Scientist: The target is a sulfate transporter from Dactylosporangium, possibly just one domain of it: MISVDGELTVMNAAEQHERLLRALGDSPLEVGLAGVTELDTAGLQVLLLLSREAARRGVAVSFAGHSPAVLDVLELVGLSPSLEVDS

The starting binder is this nanobody: DVQLVESGGGLVQAGGSLGLSCAASGTISRIIRMGWYRQAPGKQREMVATSLSDDNTNYADSAKGRFTISRDNAKNTVYLQMNSLKPEDTAVYYCNYLLQLSELEQKEYWGQGTQVTVSS

Predicted structure:
Amino acid sequence: MISVDGELTVMNAAEQHERLLRALGDSPLEVGLAGVTELDTAGLQVLLLLSREAARRGVAVSFAGHSPAVLDVLELVGLSPSLEVDS
Amino acid sequence: DVQLVESGGGLVQAGGSLGLSCAASGTISRIIRMGWYRQAPGKQREMVATSLSDDNTNYADSAKGRFTISRDNAKNTVYLQMNSLKPEDTAVYYCNYLLQLSELEQKEYWGQGTQVTVSS
Repeated sequence: MISVDGELTVMNAAEQHERLLRALGDSPLEVGLAGVTELDTAGLQVLLLLSREAARRGVAVSFAGHSPAVLDVLELVGLSPSLEVDS
Repeated sequence: DVQLVESGGGLVQAGGSLGLSCAASGTISRIIRMGWYRQAPGKQREMVATSLSDDNTNYADSAKGRFTISRDNAKNTVYLQMNSLKPEDTAVYYCNYLLQLSELEQKEYWGQGTQVTVSS
């Protein structure tokens, strides 16, 4: 598992994108978002681009531990997760 | 929701052939990967073959040259043709689909498994 802590915004999007891509190998990758305190459109793009690249490679990427900041943005854009629901 | 239905397992003599199929049903979102895995008694589950597209497949070394994965995208179905079977191929075979449920939500689905037994 690889975690993103603090902001994920235009200020660090390129660095975080490169970091996450380097962690994406041949095995499933879990990305921890519990420590994300701020997310903007650039940060959301980082997550979307990682997901698209993982799909292109046929490798599973999961996002876990969504912080309130992440959940608010995902709900606003219609990407609300169903990951924590067990039914 | 998504359900995987496997068929084709059974008992076969060494050197024989067997075809497996696995159809996905339900609300099928974009399929990222279809695949076959197996688990022999006392061993960990291992990849046998995976397919990202008709021309993008990957095989375990133990399966190369003997097994062929194929797919019918219109039917959301994956196949595994197994030729030149050996007793070492005896295992429960599972199909596995990786689906893109939404932009940030991917989920793996597994079949119930089908027994393949290769007698010597």

Colleague: Every structure and outcome here is a computed prediction, with no assay behind it.

Scientist: Numbering sequentially along each chain, does N to R at position 56 of the binder loosen its hold?

Colleague: No, the predicted hold becomes firmer. In CDR2, N56 has no lasting contact, whereas arginine hydrogen-bonds to the backbone of the target's own R56. That brings like charges close together, but the bond allowed by the longer side chain seems to outweigh the repulsion. This design becomes the current lead.

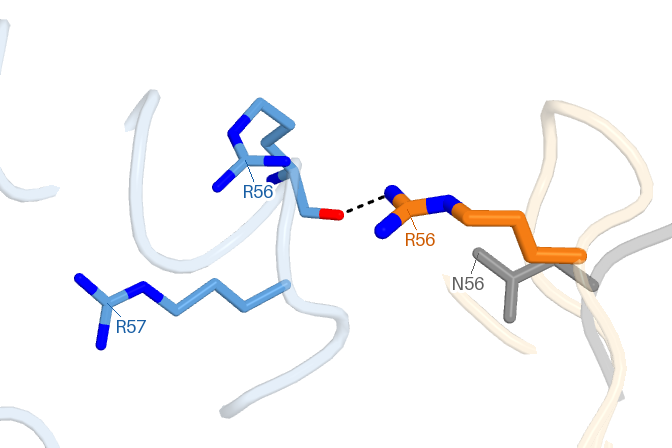
N to R at position 56, with the old side chain gray, the new one orange, and target R56 and R57 blue. Each close-up shows one of several predicted models, with close polar atoms joined by dashes; some don't hold up in repeat predictions, and the text doesn't count them.

Scientist: Do L to V at position 52 and Q to H at position 106 weaken or strengthen the grip?

Colleague: They strengthen the predicted grip. Either residue at 52 rests against target G58. In CDR3, Q106 hydrogen-bonds to the backbone of target S51 and V61. Histidine still bonds to both residues and also nestles against S51, A55, A60 and V61. Its compact polar ring may fill this spot better, though valine could share the credit. Both edits carry forward.

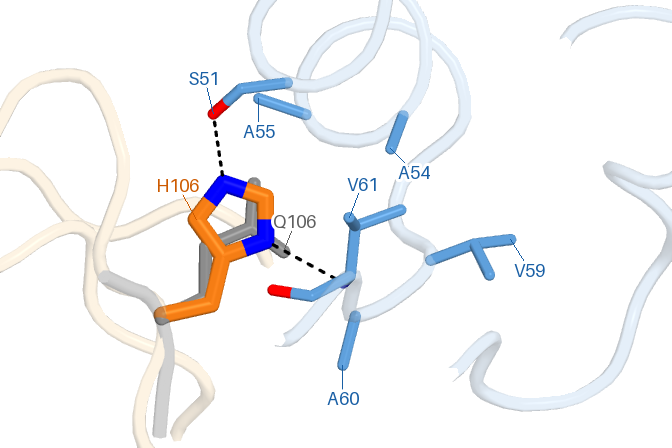
Q to H at position 106, beside target S51, A55, A60 and V61.

Scientist: True or false: R to N at position 56 with H to Y at position 106 changes binding very little.

Colleague: False; predicted binding deteriorates sharply. Asparagine only grazes target R56, giving up the backbone bond that seemed useful earlier. Tyrosine stays against target S51, A55 and V61, but loses the A60 contact and the bond to the V61 backbone. Both edits may contribute, and neither is kept.

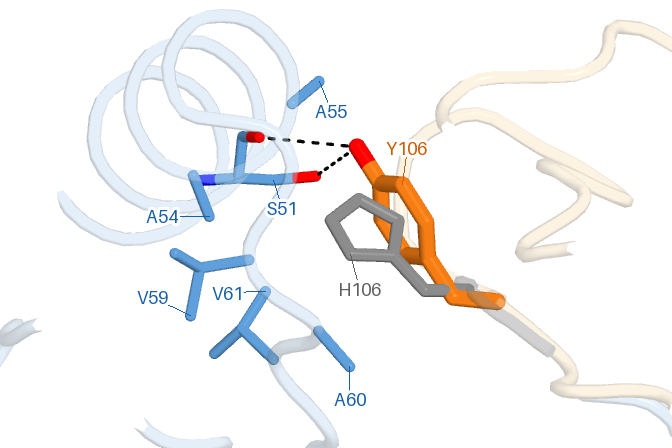
H to Y at position 106, beside target S51, A55, A60 and V61.

Scientist: Does E to K at position 105 with H to Q at position 106 gain affinity?

Colleague: No, predicted affinity falls. Binder E105 hydrogen-bonds to target S82, while lysine lies against target E84 instead. Glutamine retains target A60 and V61 but lets go of S51 and A55. An opposite charge near the lysine apparently cannot offset these losses, and the current lead stands.

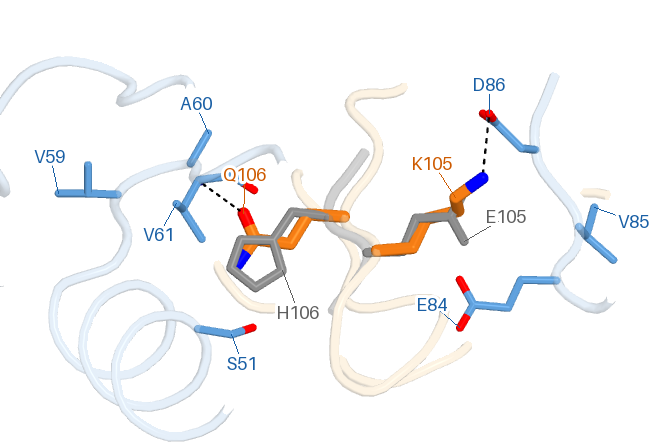
H to Q at position 106 and E to K at position 105, with target S51, A60, V61 and E84.

Scientist: How would binding shift with L to A at position 101 and L to M at position 104?

Colleague: It is predicted to weaken, so both leucines stay. Neither residue at 101 makes steady contact. Binder L104, in CDR3, occupies a hydrophobic patch of target L47, L48, F63 and L79, and methionine misses L79. Nearby contacts rearrange, with binder E105 gaining target F63 and binder E103 losing target L48 and S51. Flexible methionine may fit less snugly, but its effect cannot be separated from alanine's.

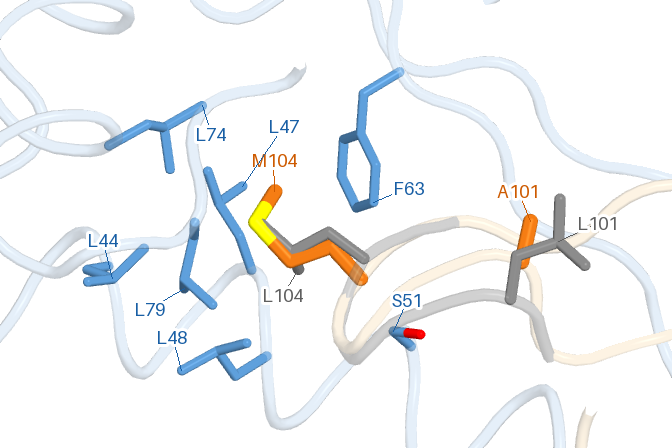
L to M at position 104 and L to A at position 101, with target L47, L48, F63 and L79.

Scientist: What is the net effect of L to V at position 104 alone?

Colleague: A large loss in predicted binding. Valine still touches target L48 and F63 but no longer L47 or L79, and a new bond from its backbone to target S51 does not compensate. It is probably too short to fill the patch, so being hydrophobic is not enough. L104 stays.

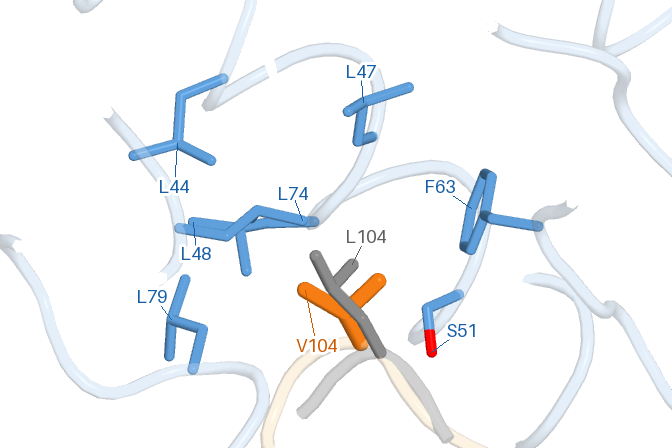
L to V at position 104, among target L47, L48, F63 and L79.

Scientist: Do R to K at position 33 and E to D at position 103 reduce the hold?

Colleague: Yes, the modelled hold is reduced, and both are dropped. In CDR1, lysine bonds to the backbone of target G58 as arginine does. Aspartate keeps glutamate's contacts with target L48, L79 and S51. Both edits preserve charge while shortening the side chain, and the contacts do not explain the loss.

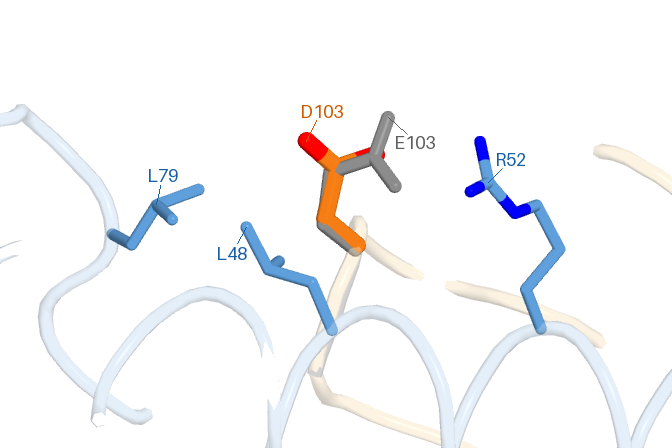
E to D at position 103, near target L48, R52 and L79.

Scientist: Is the grip weaker or stronger with L to F at position 101 and K to E at position 107?

Colleague: Weaker, by prediction, so the current lead is unchanged. Neither CDR3 position touches the target consistently, before or after. Loop shape or the charge reversal could matter, but the contacts offer no explanation.

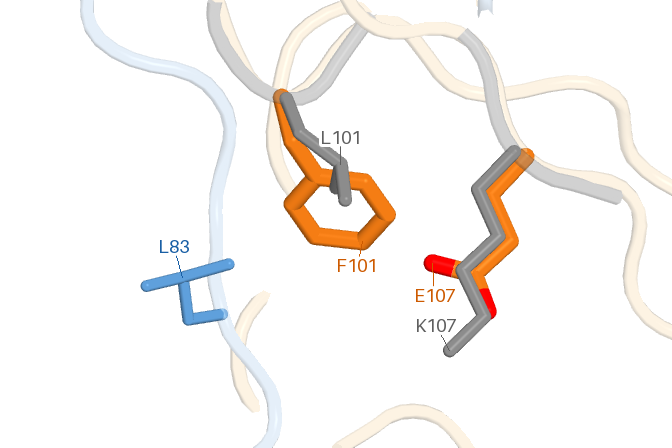
K to E at position 107 and L to F at position 101, with target L83.

Scientist: True or false: L to Y at position 98 with E to L at position 103 makes little difference.

Colleague: False; computed binding is far worse. In the current lead, L98 lies against target V59 and A60, while E103 touches target L48 and L79 and bonds through its backbone to S51. The variant cannot be placed reliably on the target, so its contacts are unknown and this design alone cannot single out either edit. Neither is kept.

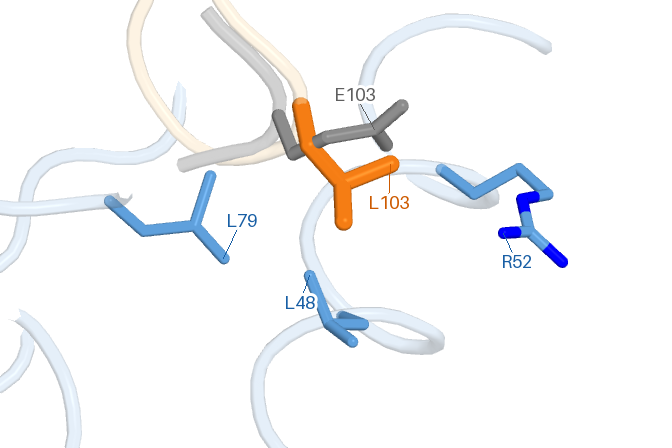
E to L at position 103, overlaid on the earlier design's pose, near target L48, R52 and L79.

Scientist: Do S to N at position 53 and L to P at position 101 raise affinity?

Colleague: Yes, predicted affinity improves. In CDR2, S53 has no stable contact, but asparagine hydrogen-bonds to the backbone of target A55 and R56, near the end of a helix. Proline, like leucine, makes no steady contact, though it might stiffen CDR3. Binder L104 and H106 gain bonds to target S51, H106 trades target A60 for A54, and E103 slips off target L48 and L79. Either edit could account for the gain, and both join the current lead.

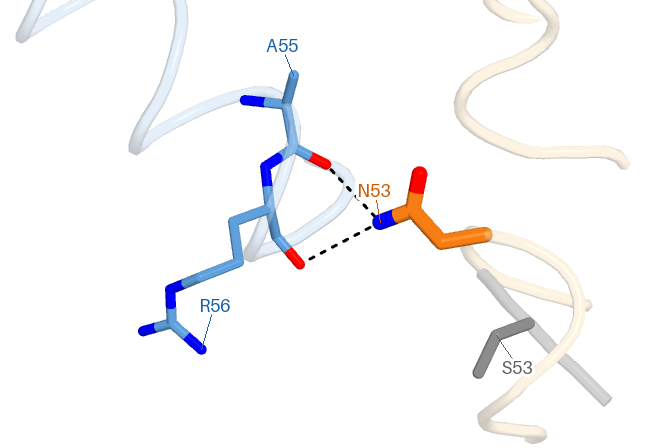
S to N at position 53, beside target A55 and R56.

Scientist: How would binding respond to I to L at position 32 and H to N at position 106?

Colleague: It is expected to weaken greatly. In CDR1, I32 touches target A55 and G58, while leucine touches only A55. Asparagine holds target V61 but loses S51, A54 and A55, suggesting it is too small to bridge strand and helix as histidine does. A new salt bridge from binder E103 to target R52 does not rescue the design, which is set aside.

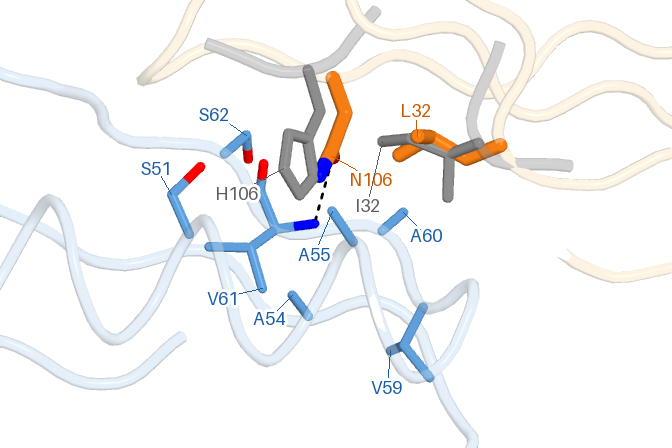
H to N at position 106 and I to L at position 32, with target S51, A54, A55 and V61.

Scientist: What is the net result of V to Y at position 52 with L to I at position 104?

Colleague: A large predicted loss, so neither is adopted. Tyrosine still meets target G58, but binder I32 loses that residue and N53 loses its bonds to the target backbone, perhaps because the ring crowds them. L104 now contacts target L47, L48, F63 and L74; isoleucine gives up L47 and L74 and picks up L79. Like valine, it branches close to the backbone, which may suit this patch poorly.

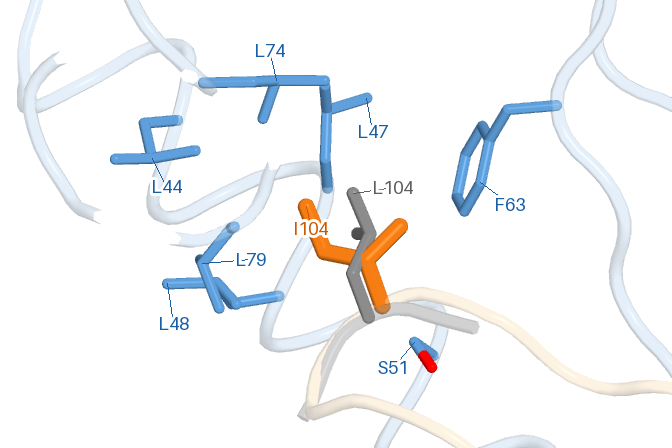
L to I at position 104, among target L47, L48, F63, L74 and L79.

Scientist: Do I to T at position 32 and L to Y at position 104 loosen the hold?

Colleague: Yes, the predicted hold is looser. Threonine keeps target A55 but loses G58. Tyrosine covers leucine's hydrophobic partners, adds target L79 and hydrogen-bonds to target H66, though the backbone bond to S51 goes. The wider contact may not repay burying a polar group, or threonine may be the cost. The current lead stands.

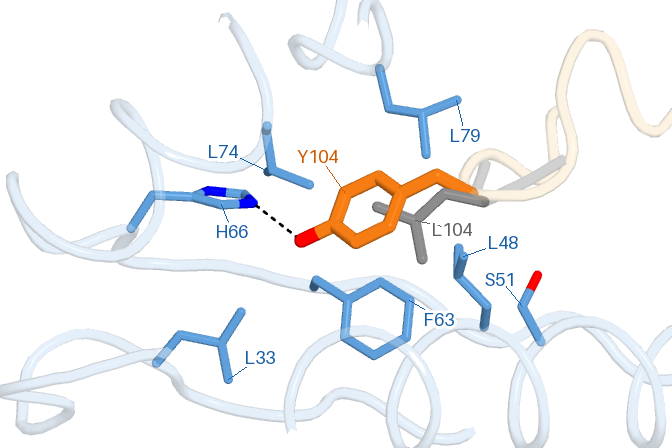
L to Y at position 104, among target L48, F63, H66, L74 and L79.

Scientist: Does E to L at position 103 by itself weaken or strengthen the grip?

Colleague: Neither; the predicted grip is essentially unchanged, and E103 stays. Leucine adds contact with target L48 and L79, while binder L104 loses its bond to S51. Either residue at 103 bonds to target S51 through its backbone, which may explain the tolerance. This points toward tyrosine at 98 as the trouble in the earlier pairing, although the current lead has changed since.

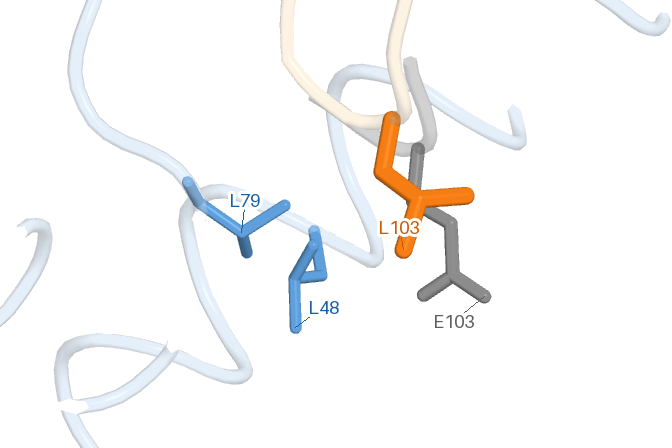
E to L at position 103, beside target L48 and L79.

Scientist: True or false: binding changes little with R to D at position 33 and H to S at position 106.

Colleague: False; predicted binding falls steeply, and both are discarded. No dependable bound structure emerges. Aspartate's side chain could not donate the bond that R33 makes to the backbone of target G58, and serine is probably too small to span target S51 to V61, but that is inference from chemistry alone.

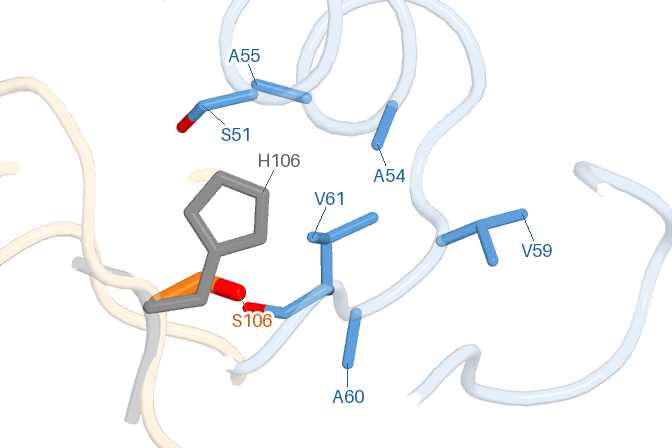
H to S at position 106, overlaid on the earlier design's pose, with target S51, A54, A55 and V61.

Scientist: Is there an affinity gain from R to L at position 33 with H to Q at position 106?

Colleague: No, predicted affinity is much lower. Again the binder's placement is too uncertain to read contacts from. Leucine has no side-chain donor for target G58, and glutamine previously covered less of the target than histidine. Both may hurt, and neither is kept.

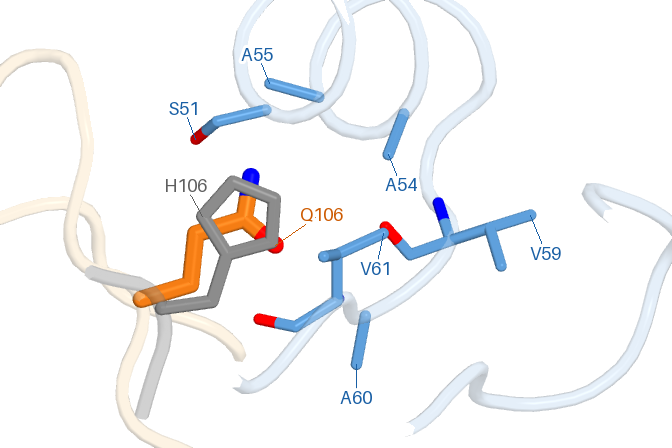
H to Q at position 106, overlaid on the earlier design's pose, with target S51, A54, A55 and V61.

Scientist: How would binding shift with R to K at position 33 and L to V at position 98?

Colleague: The prediction is that it weakens. Lysine touches target G58 but here lacks arginine's bond to its backbone, and binder I32 loses G58 too. Valine reaches target A60 but not V59. The shorter side chains probably hold this target loop less closely, and the current lead stays.

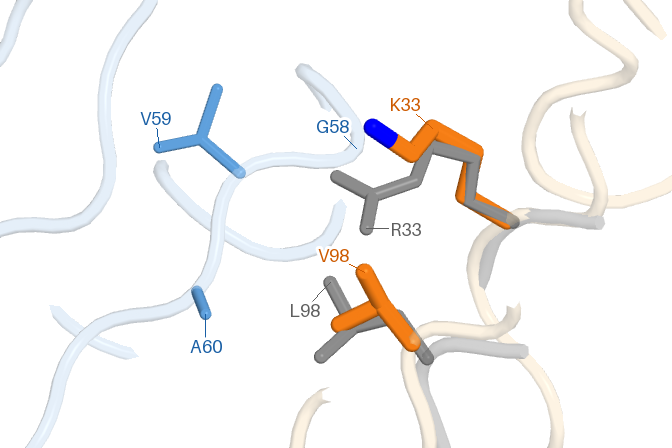
L to V at position 98 and R to K at position 33, with target G58, V59 and A60.

Scientist: Which design is best overall?

Colleague: The one carrying V52, N53, R56, P101 and H106, which has a confidently modelled interface and is predicted to bind far better than the start: DVQLVESGGGLVQAGGSLGLSCAASGTISRIIRMGWYRQAPGKQREMVATSVNDDRTNYADSAKGRFTISRDNAKNTVYLQMNSLKPEDTAVYYCNYLLQPSELEHKEYWGQGTQVTVSS

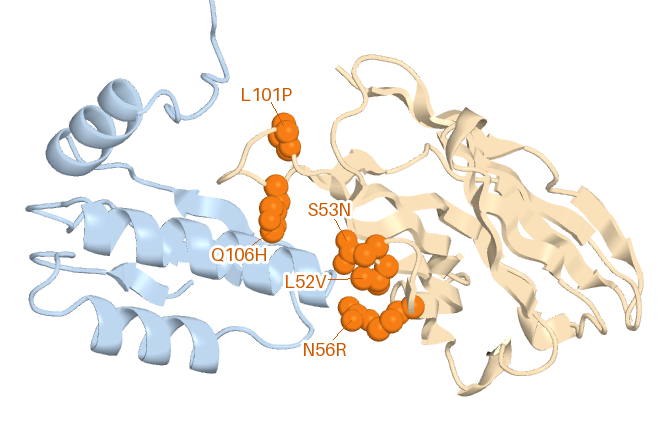
The whole final complex, with the target pale blue, the binder pale orange and the side chains that differ from the start as orange spheres.

Scientist: What does this target want from a binder?

Colleague: In CDR3, the predictions favor leucine at 104 for the hydrophobic patch around target L47, L48 and F63, and histidine at 106 to pack and hydrogen-bond between target S51 and V61. They also favor side chains that donate hydrogen bonds to the target backbone from A55 to G58, namely binder R33, N53 and R56. Moderately sized aliphatic residues, binder I32, V52 and L98, cover target A55 and the G58 to A60 loop. Proline is accommodated at 101, and 103 accepts glutamate or leucine.

The predictions argue most directly against valine at 104 and a return to asparagine at 56, since those comparisons involve single edits. They also disfavor the other replacements tried for L104, and those for H106, R33, I32 and L98, even conservative ones, though that evidence comes from paired edits and leaves each residue's share uncertain.